Engineer: The target is an AA1-like domain-containing protein from Penicillium, with this sequence: MQLTNLLPFLGLATALPATNNLANSNTITQEIAWNVSNFKLGCSSGGCYYDFNITGNGNNYTPKFSTHCKGAENKKVYCDDKNITTTVVPSGNPLWTVDVTHRWTTYLDAEHHDLATWYQEGAKNVTVVDHKPFNFTMKPTEEYGVA

The starting minibinder is: MSILDKLEKLARELISEMKNPEARQFFKDMLVPVLLLKGRGSIPLEKHAKDFGKALKKGKKIRSAFDDAPEATKKKTAEFFELAEELNRELKAQ

This is the structural model for those sequences.
Amino acid sequence: MQLTNLLPFLGLATALPATNNLANSNTITQEIAWNVSNFKLGCSSGGCYYDFNITGNGNNYTPKFSTHCKGAENKKVYCDDKNITTTVVPSGNPLWTVDVTHRWTTYLDAEHHDLATWYQEGAKNVTVVDHKPFNFTMKPTEEYGVA
Amino acid sequence: MSILDKLEKLARELISEMKNPEARQFFKDMLVPVLLLKGRGSIPLEKHAKDFGKALKKGKKIRSAFDDAPEATKKKTAEFFELAEELNRELKAQ
């Protein structure tokens, strides 16, 4: 009680680092991690194709997911869960960039008349050995909503 | 209740009460950055603070959209703007 009364007045002073305090007060939610498993990419005369599983742990604001993705290089694809899309592009032999987007909707009102659509997007550079599967983790680095 | 909690509560109520579509859209546009500021944690808060300020600025340009509401709703709208301006000042001081 007494500490909270002192903090409002002292918090307006320039003594506290603004970004650190705001980040600390807003970090009560579990960080999102995406786990990619069995990522495999192979190339032939017709182009390069990939196949992988991906899970997202979720938190209070972000639904969890578990899905399978496959497609051709350079093309955006929907995974089996259509809320998950991916693009896999070469970024300098033997590096590839795996881009993943998680989209979901929530209601803004109790009567379910108004929606927000939320997006989390992340990308990771990975080293690929042709046809050899491997696992890695990644996380979103961009998030926004549209209402 | 934190300032973000108050803003969320007021925005949700005002979305339900406002008949003017531009006014409803304003409160929806404000609710998005409020929710992101409350706890996403994955993305730099500076972007969400900037988006909050941009949405607030747009709301100040459409003040007539709030005129046709009942007096109780207008009072909530005034409270929302007061709190939003306070948060915006705090975010800019960060």

Analyst: Every structure and outcome here comes from computer prediction, and none is measured.

Engineer: Is the R63K variant predicted to be a stronger binder than the starting design?

Analyst: No, equivalent. Position 63 lies in the binder's third helix, where neither arginine nor lysine keeps a lasting hold on the target. The modelled binder moves, but the starting design remains the running best.

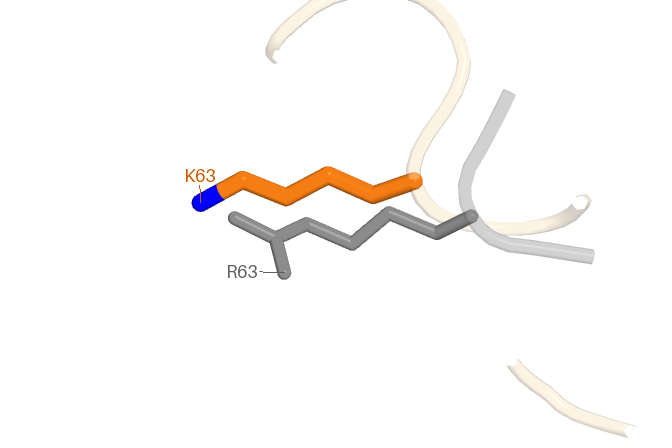
R63K has no target residue near enough to draw; close-ups show the old side chain in gray, the new one in orange and target residues in blue. Only one of the repeated predictions is pictured each time, with dashes for its possible hydrogen bonds; a bond that most other predictions lack is treated as absent in the text.

Engineer: Could you check whether I15Y gives the target a stronger partner than the running best?

Analyst: No, a weaker one is predicted. In the first helix, I15 rests against target D114. Tyrosine keeps that contact and adds a hydrogen bond, but the binder repositions. Its Q25 loses a hydrogen bond to the backbone of target A147, and its K28 stops nestling against D114. The larger ring may cost more nearby than its new bond earns, so I15 stays.

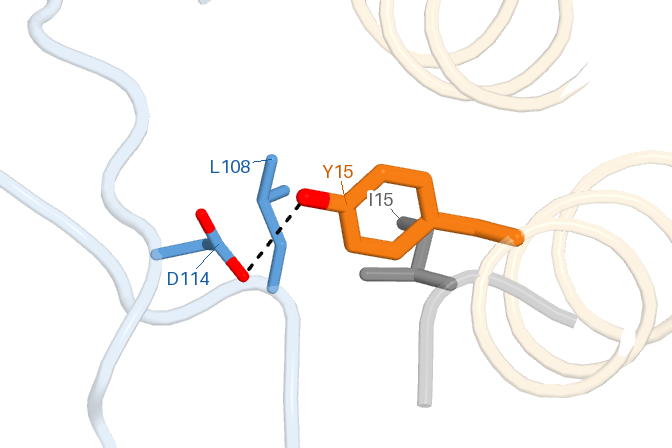
I15Y is shown with target L108 and D114.

Engineer: Is the variant combining R24P, R40Y and L45A predicted to strengthen or weaken binding?

Analyst: Predicted to weaken it. Proline at 24, in the second helix, gives up a salt bridge to target D114. In the following loop, R40 forms a salt bridge with target E143, hydrogen-bonds to the backbone of Y61 and lies against Y61 and W118, whereas tyrosine only grazes target T29, N59 and Y61. Alanine at 45, in the third helix, loses leucine's contact with target L22.

The binder resettles and its H48 gains a hydrogen bond to E143, which apparently cannot compensate. No single change can be blamed, and none is kept.

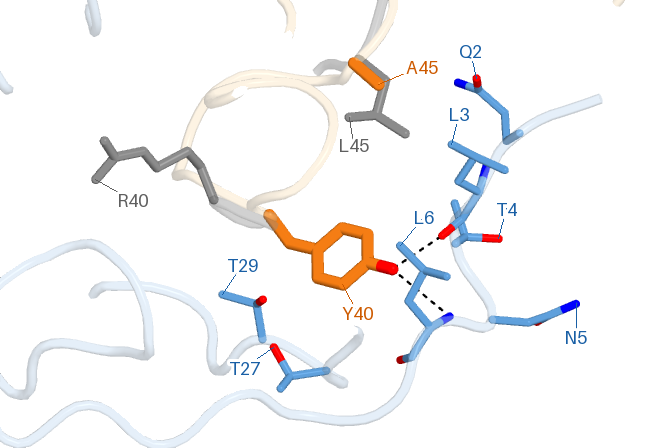
R40Y and L45A are shown near target L3, T27 and T29, with the old binder overlaid on the new pose.

Engineer: Is L31K an upgrade over the running best for binding?

Analyst: No, it's a large predicted downgrade. L31, in the second helix, makes a hydrophobic contact with target L108. Lysine still touches L108 and hydrogen-bonds to its backbone, while binder R12 loses its own bond there. Binder I15 gains contacts with target L108 and D109, and binder S16 bonds to the backbone of target A110. Despite those additions, a charge probably suits this hydrophobic spot poorly. The change is dropped.

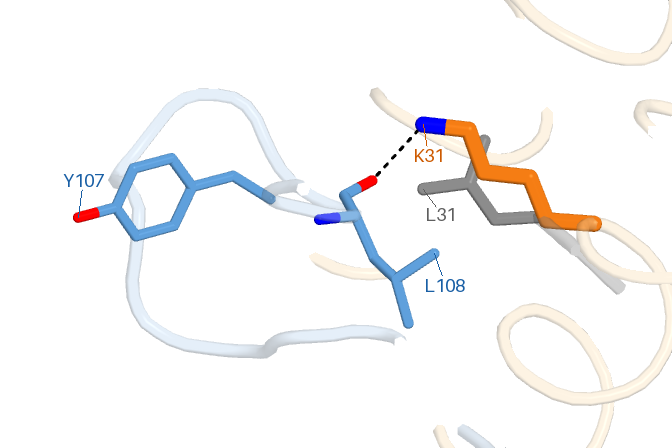
L31K is shown beside target Y107 and L108.

Engineer: Is the L35I variant a stronger binder than the running best?

Analyst: Yes, it is predicted to be stronger. Leucine at this second-helix position touches target W118, and isoleucine reaches both W118 and Y61. The binder also adjusts, and its K38 gains a backbone hydrogen bond to target T29. Branching closer to the backbone may fit these aromatic rings better while keeping the contact hydrophobic. This becomes the running best.

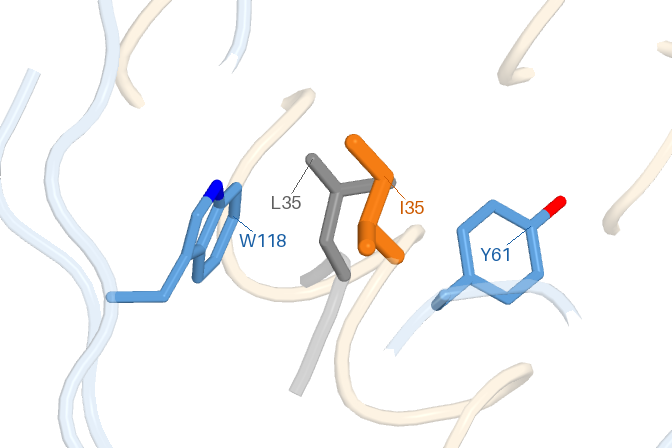
L35I is shown with target Y61 and W118.

Engineer: Do L31V, R40G and G41L together give the target a stronger partner?

Analyst: Yes, a stronger partner is predicted. Valine at 31 preserves the hydrophobic contact with target L108. In the running best, loop residue R40 now only skims target T29, so glycine, which skims T29 and E143, has little to give up. Next door, G41 hardly reaches target E31, whereas leucine settles against target I32, P140, T141 and E143 and makes a backbone hydrogen bond to E143.

As the binder moves, its H48 gains contact and a hydrogen bond with E143, while its I43 lets go of that residue. The leucine is a plausible contributor, but the changes arrive together, so the credit cannot be divided. All three carry forward.

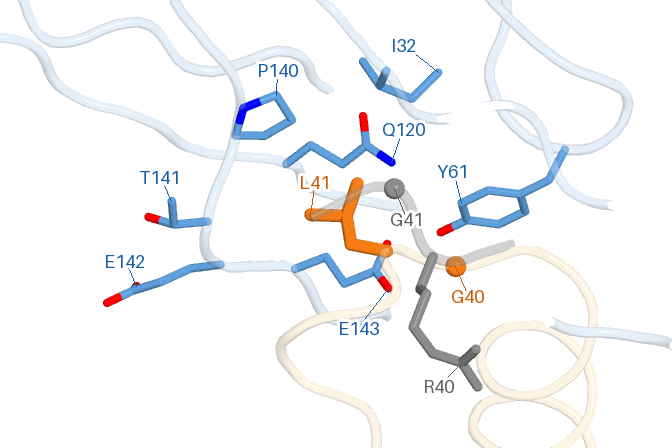
G41L and R40G are shown with target residues including I32, P140, T141 and E143.

Engineer: Is P44Q predicted to strengthen or weaken binding?

Analyst: Predicted to strengthen it. P44, early in the third helix, touches target E143. Glutamine extends along target T141, E142 and E143 and hydrogen-bonds to the E143 backbone. In the adjusted complex, binder I43 meets T141 and binder K47 also bonds to the E143 backbone, although binder L91 leaves target L22. A strand's exposed backbone offers hydrogen-bond partners, which likely suits a flexible polar side chain. Q44 joins the running best.

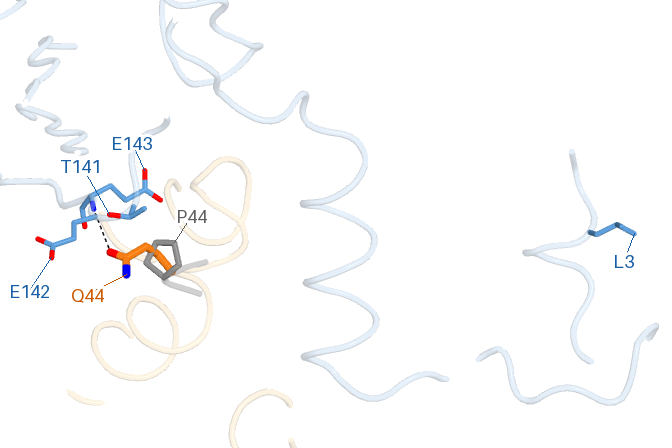
P44Q is shown alongside target T141, E142 and E143.

Engineer: Is L4V an upgrade for binding?

Analyst: No, it's predicted to be a sideways move. L4, in the first helix, has no consistent target contact, and valine only brushes target L22 as the binder shifts. The position seems peripheral, and the leucine stays.

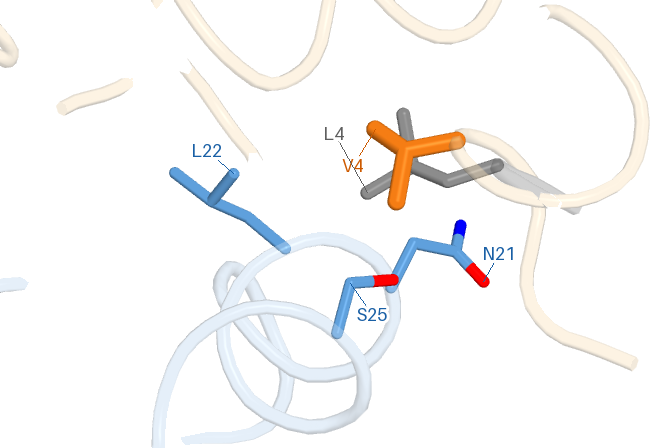
L4V is shown near target N21, L22 and S25.

Engineer: Is the L41F variant a stronger binder than the running best?

Analyst: No, weaker in the prediction. Of the loop leucine's contacts with target I32, P140, T141 and E143, phenylalanine retains only I32, and the backbone hydrogen bond to E143 disappears. The binder is displaced, and its Q44 loses touch with T141. Both side chains are hydrophobic, so the ring's size or shape is the likely problem. L41 is retained.

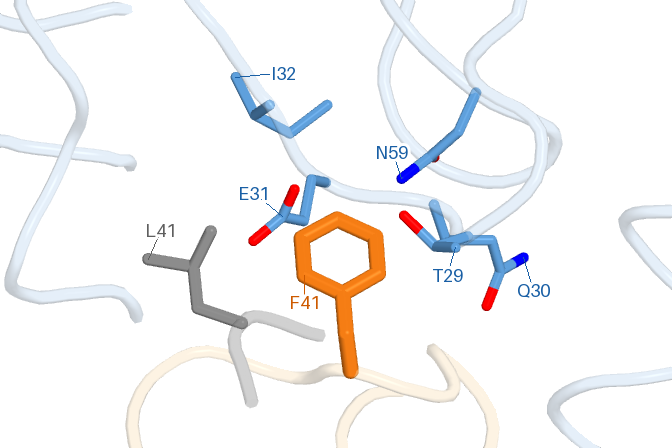
L41F is shown near target E31, I32 and N59, with the old binder overlaid on the new pose.

Engineer: Does E90D give the target a stronger partner?

Analyst: No, an equivalent one is expected. Neither acidic side chain engages the target persistently from this spot in the fourth helix. The binder's placement changes, but the running best stands.

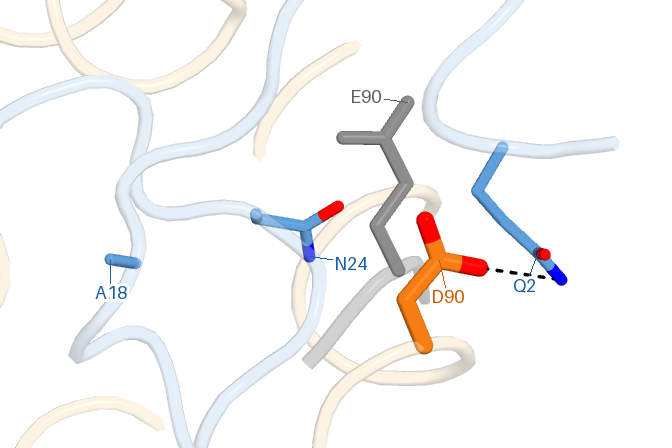
E90D is shown with target Q2, A18 and N24.

Engineer: Is L45I predicted to strengthen or weaken binding?

Analyst: Neither; predicted binding stays about the same. L45, in the third helix, now leans on target N26. Isoleucine instead makes glancing contact with target L3, while binder L4 picks up target L22. These small exchanges may cancel out, and the change is not adopted.

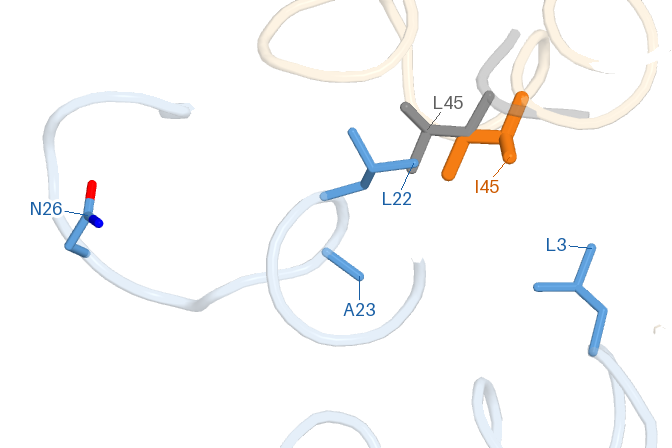
L45I is shown among target L3, L22, A23 and N26.

Engineer: Is V32L an upgrade over the running best?

Analyst: No, the prediction makes it a sideways move. From the second helix, V32 touches target W118 and G145. Leucine keeps both and, with some movement of the binder, adds target V146 and A147. The contacts don't explain why the wider reach brings no gain. Valine stays.

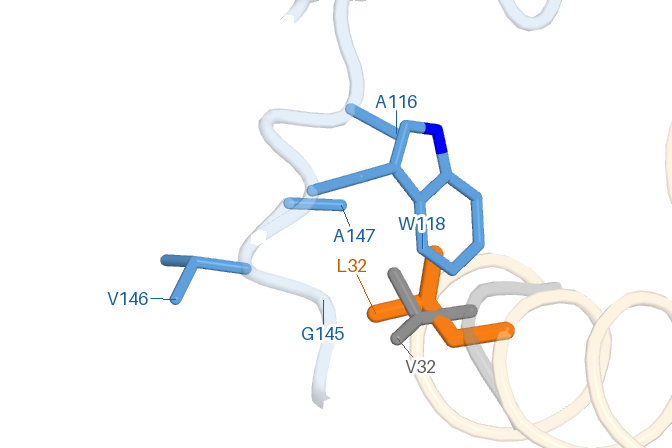
V32L is shown with target W118, G145, V146 and A147.

Engineer: Is the S16H variant a stronger binder?

Analyst: No, it is modelled as equivalent. S16, in the first helix, scarcely meets target D109. Histidine hydrogen-bonds to target D109 and D114 and lies against D109 and H113. However, the binder shifts and its I15 comes away from target L108 and D114. The polar gains may simply offset that lost packing, so S16 remains.

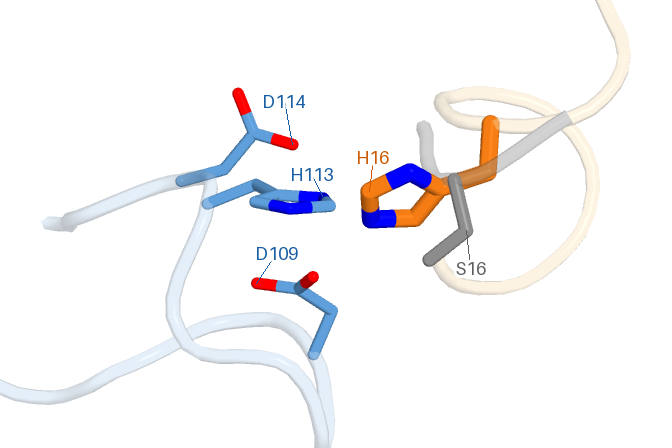
S16H is shown with target D109, H113 and D114.

Engineer: Could you check whether G39R gives the target a stronger partner?

Analyst: No, a comparable one is predicted. G39, at the end of the second helix, lightly touches target T29, N59 and Y61. Arginine hydrogen-bonds to target N60 and rests against Y61. Ordering such a long side chain may cost what those contacts provide. The running best keeps its glycine.

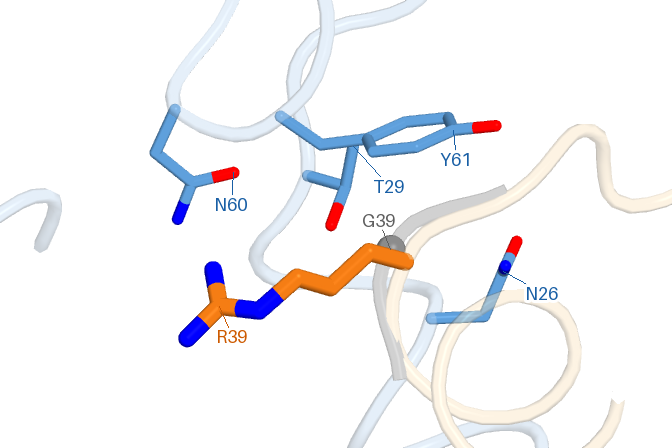
G39R is shown near target T29, N60 and Y61.

Engineer: Is L36V predicted to strengthen or weaken binding?

Analyst: Predicted to weaken it greatly. From the second helix, L36 spans target Y61, W118, E143 and Y144. Valine holds only W118, and the binder changes position. The shorter side chain probably leaves this largely aromatic patch underfilled, so leucine stays.

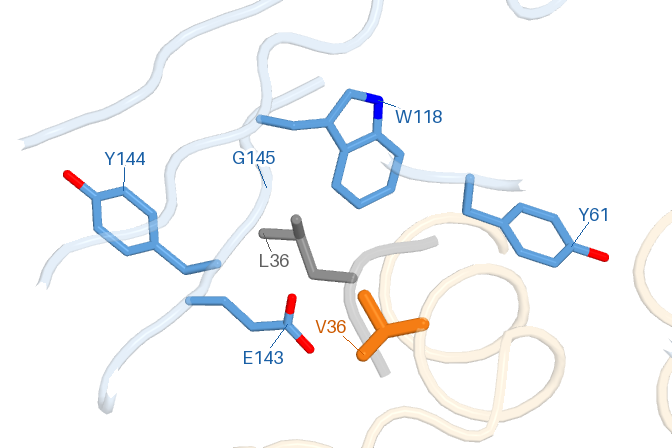
L36V is shown with target Y61, W118, E143 and Y144.

Engineer: Which design is best overall?

Analyst: The one carrying L31V, L35I, R40G, G41L and P44Q. It is predicted to bind far better than the start, with a confidently modelled interface. Its sequence is: MSILDKLEKLARELISEMKNPEARQFFKDMVVPVILLKGGLSIQLEKHAKDFGKALKKGKKIRSAFDDAPEATKKKTAEFFELAEELNRELKAQ

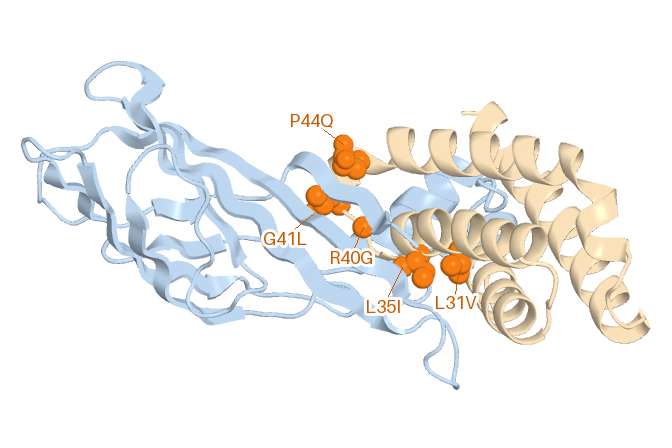
The final complex shows the target in pale blue, the binder in pale orange and the side chains that differ from the start as orange spheres.

Engineer: What does this target want from a binder?

Analyst: The predictions favor an aliphatic face on the binder's second helix: V31 against target L108, V32 against W118, and I35 and L36 against Y61 and W118. They also favor following the target strand from T141 to E143, with leucine at binder position 41 and glutamine at 44, supported by hydrogen bonds from K47 and H48.

At the other side of the interface, binder I15 touches target L108 and D114, and R24 and K28 form salt bridges with D114. Binder R12 hydrogen-bonds to the backbone of target Y107 and L108, and binder Q25 to that of A147.

The predictions argue against lysine at binder position 31, shortening L36 to valine, tyrosine at 15 and phenylalanine at 41. Conservative swaps at peripheral positions make little predicted difference, and added contacts are no guarantee of gain, especially when they displace existing ones.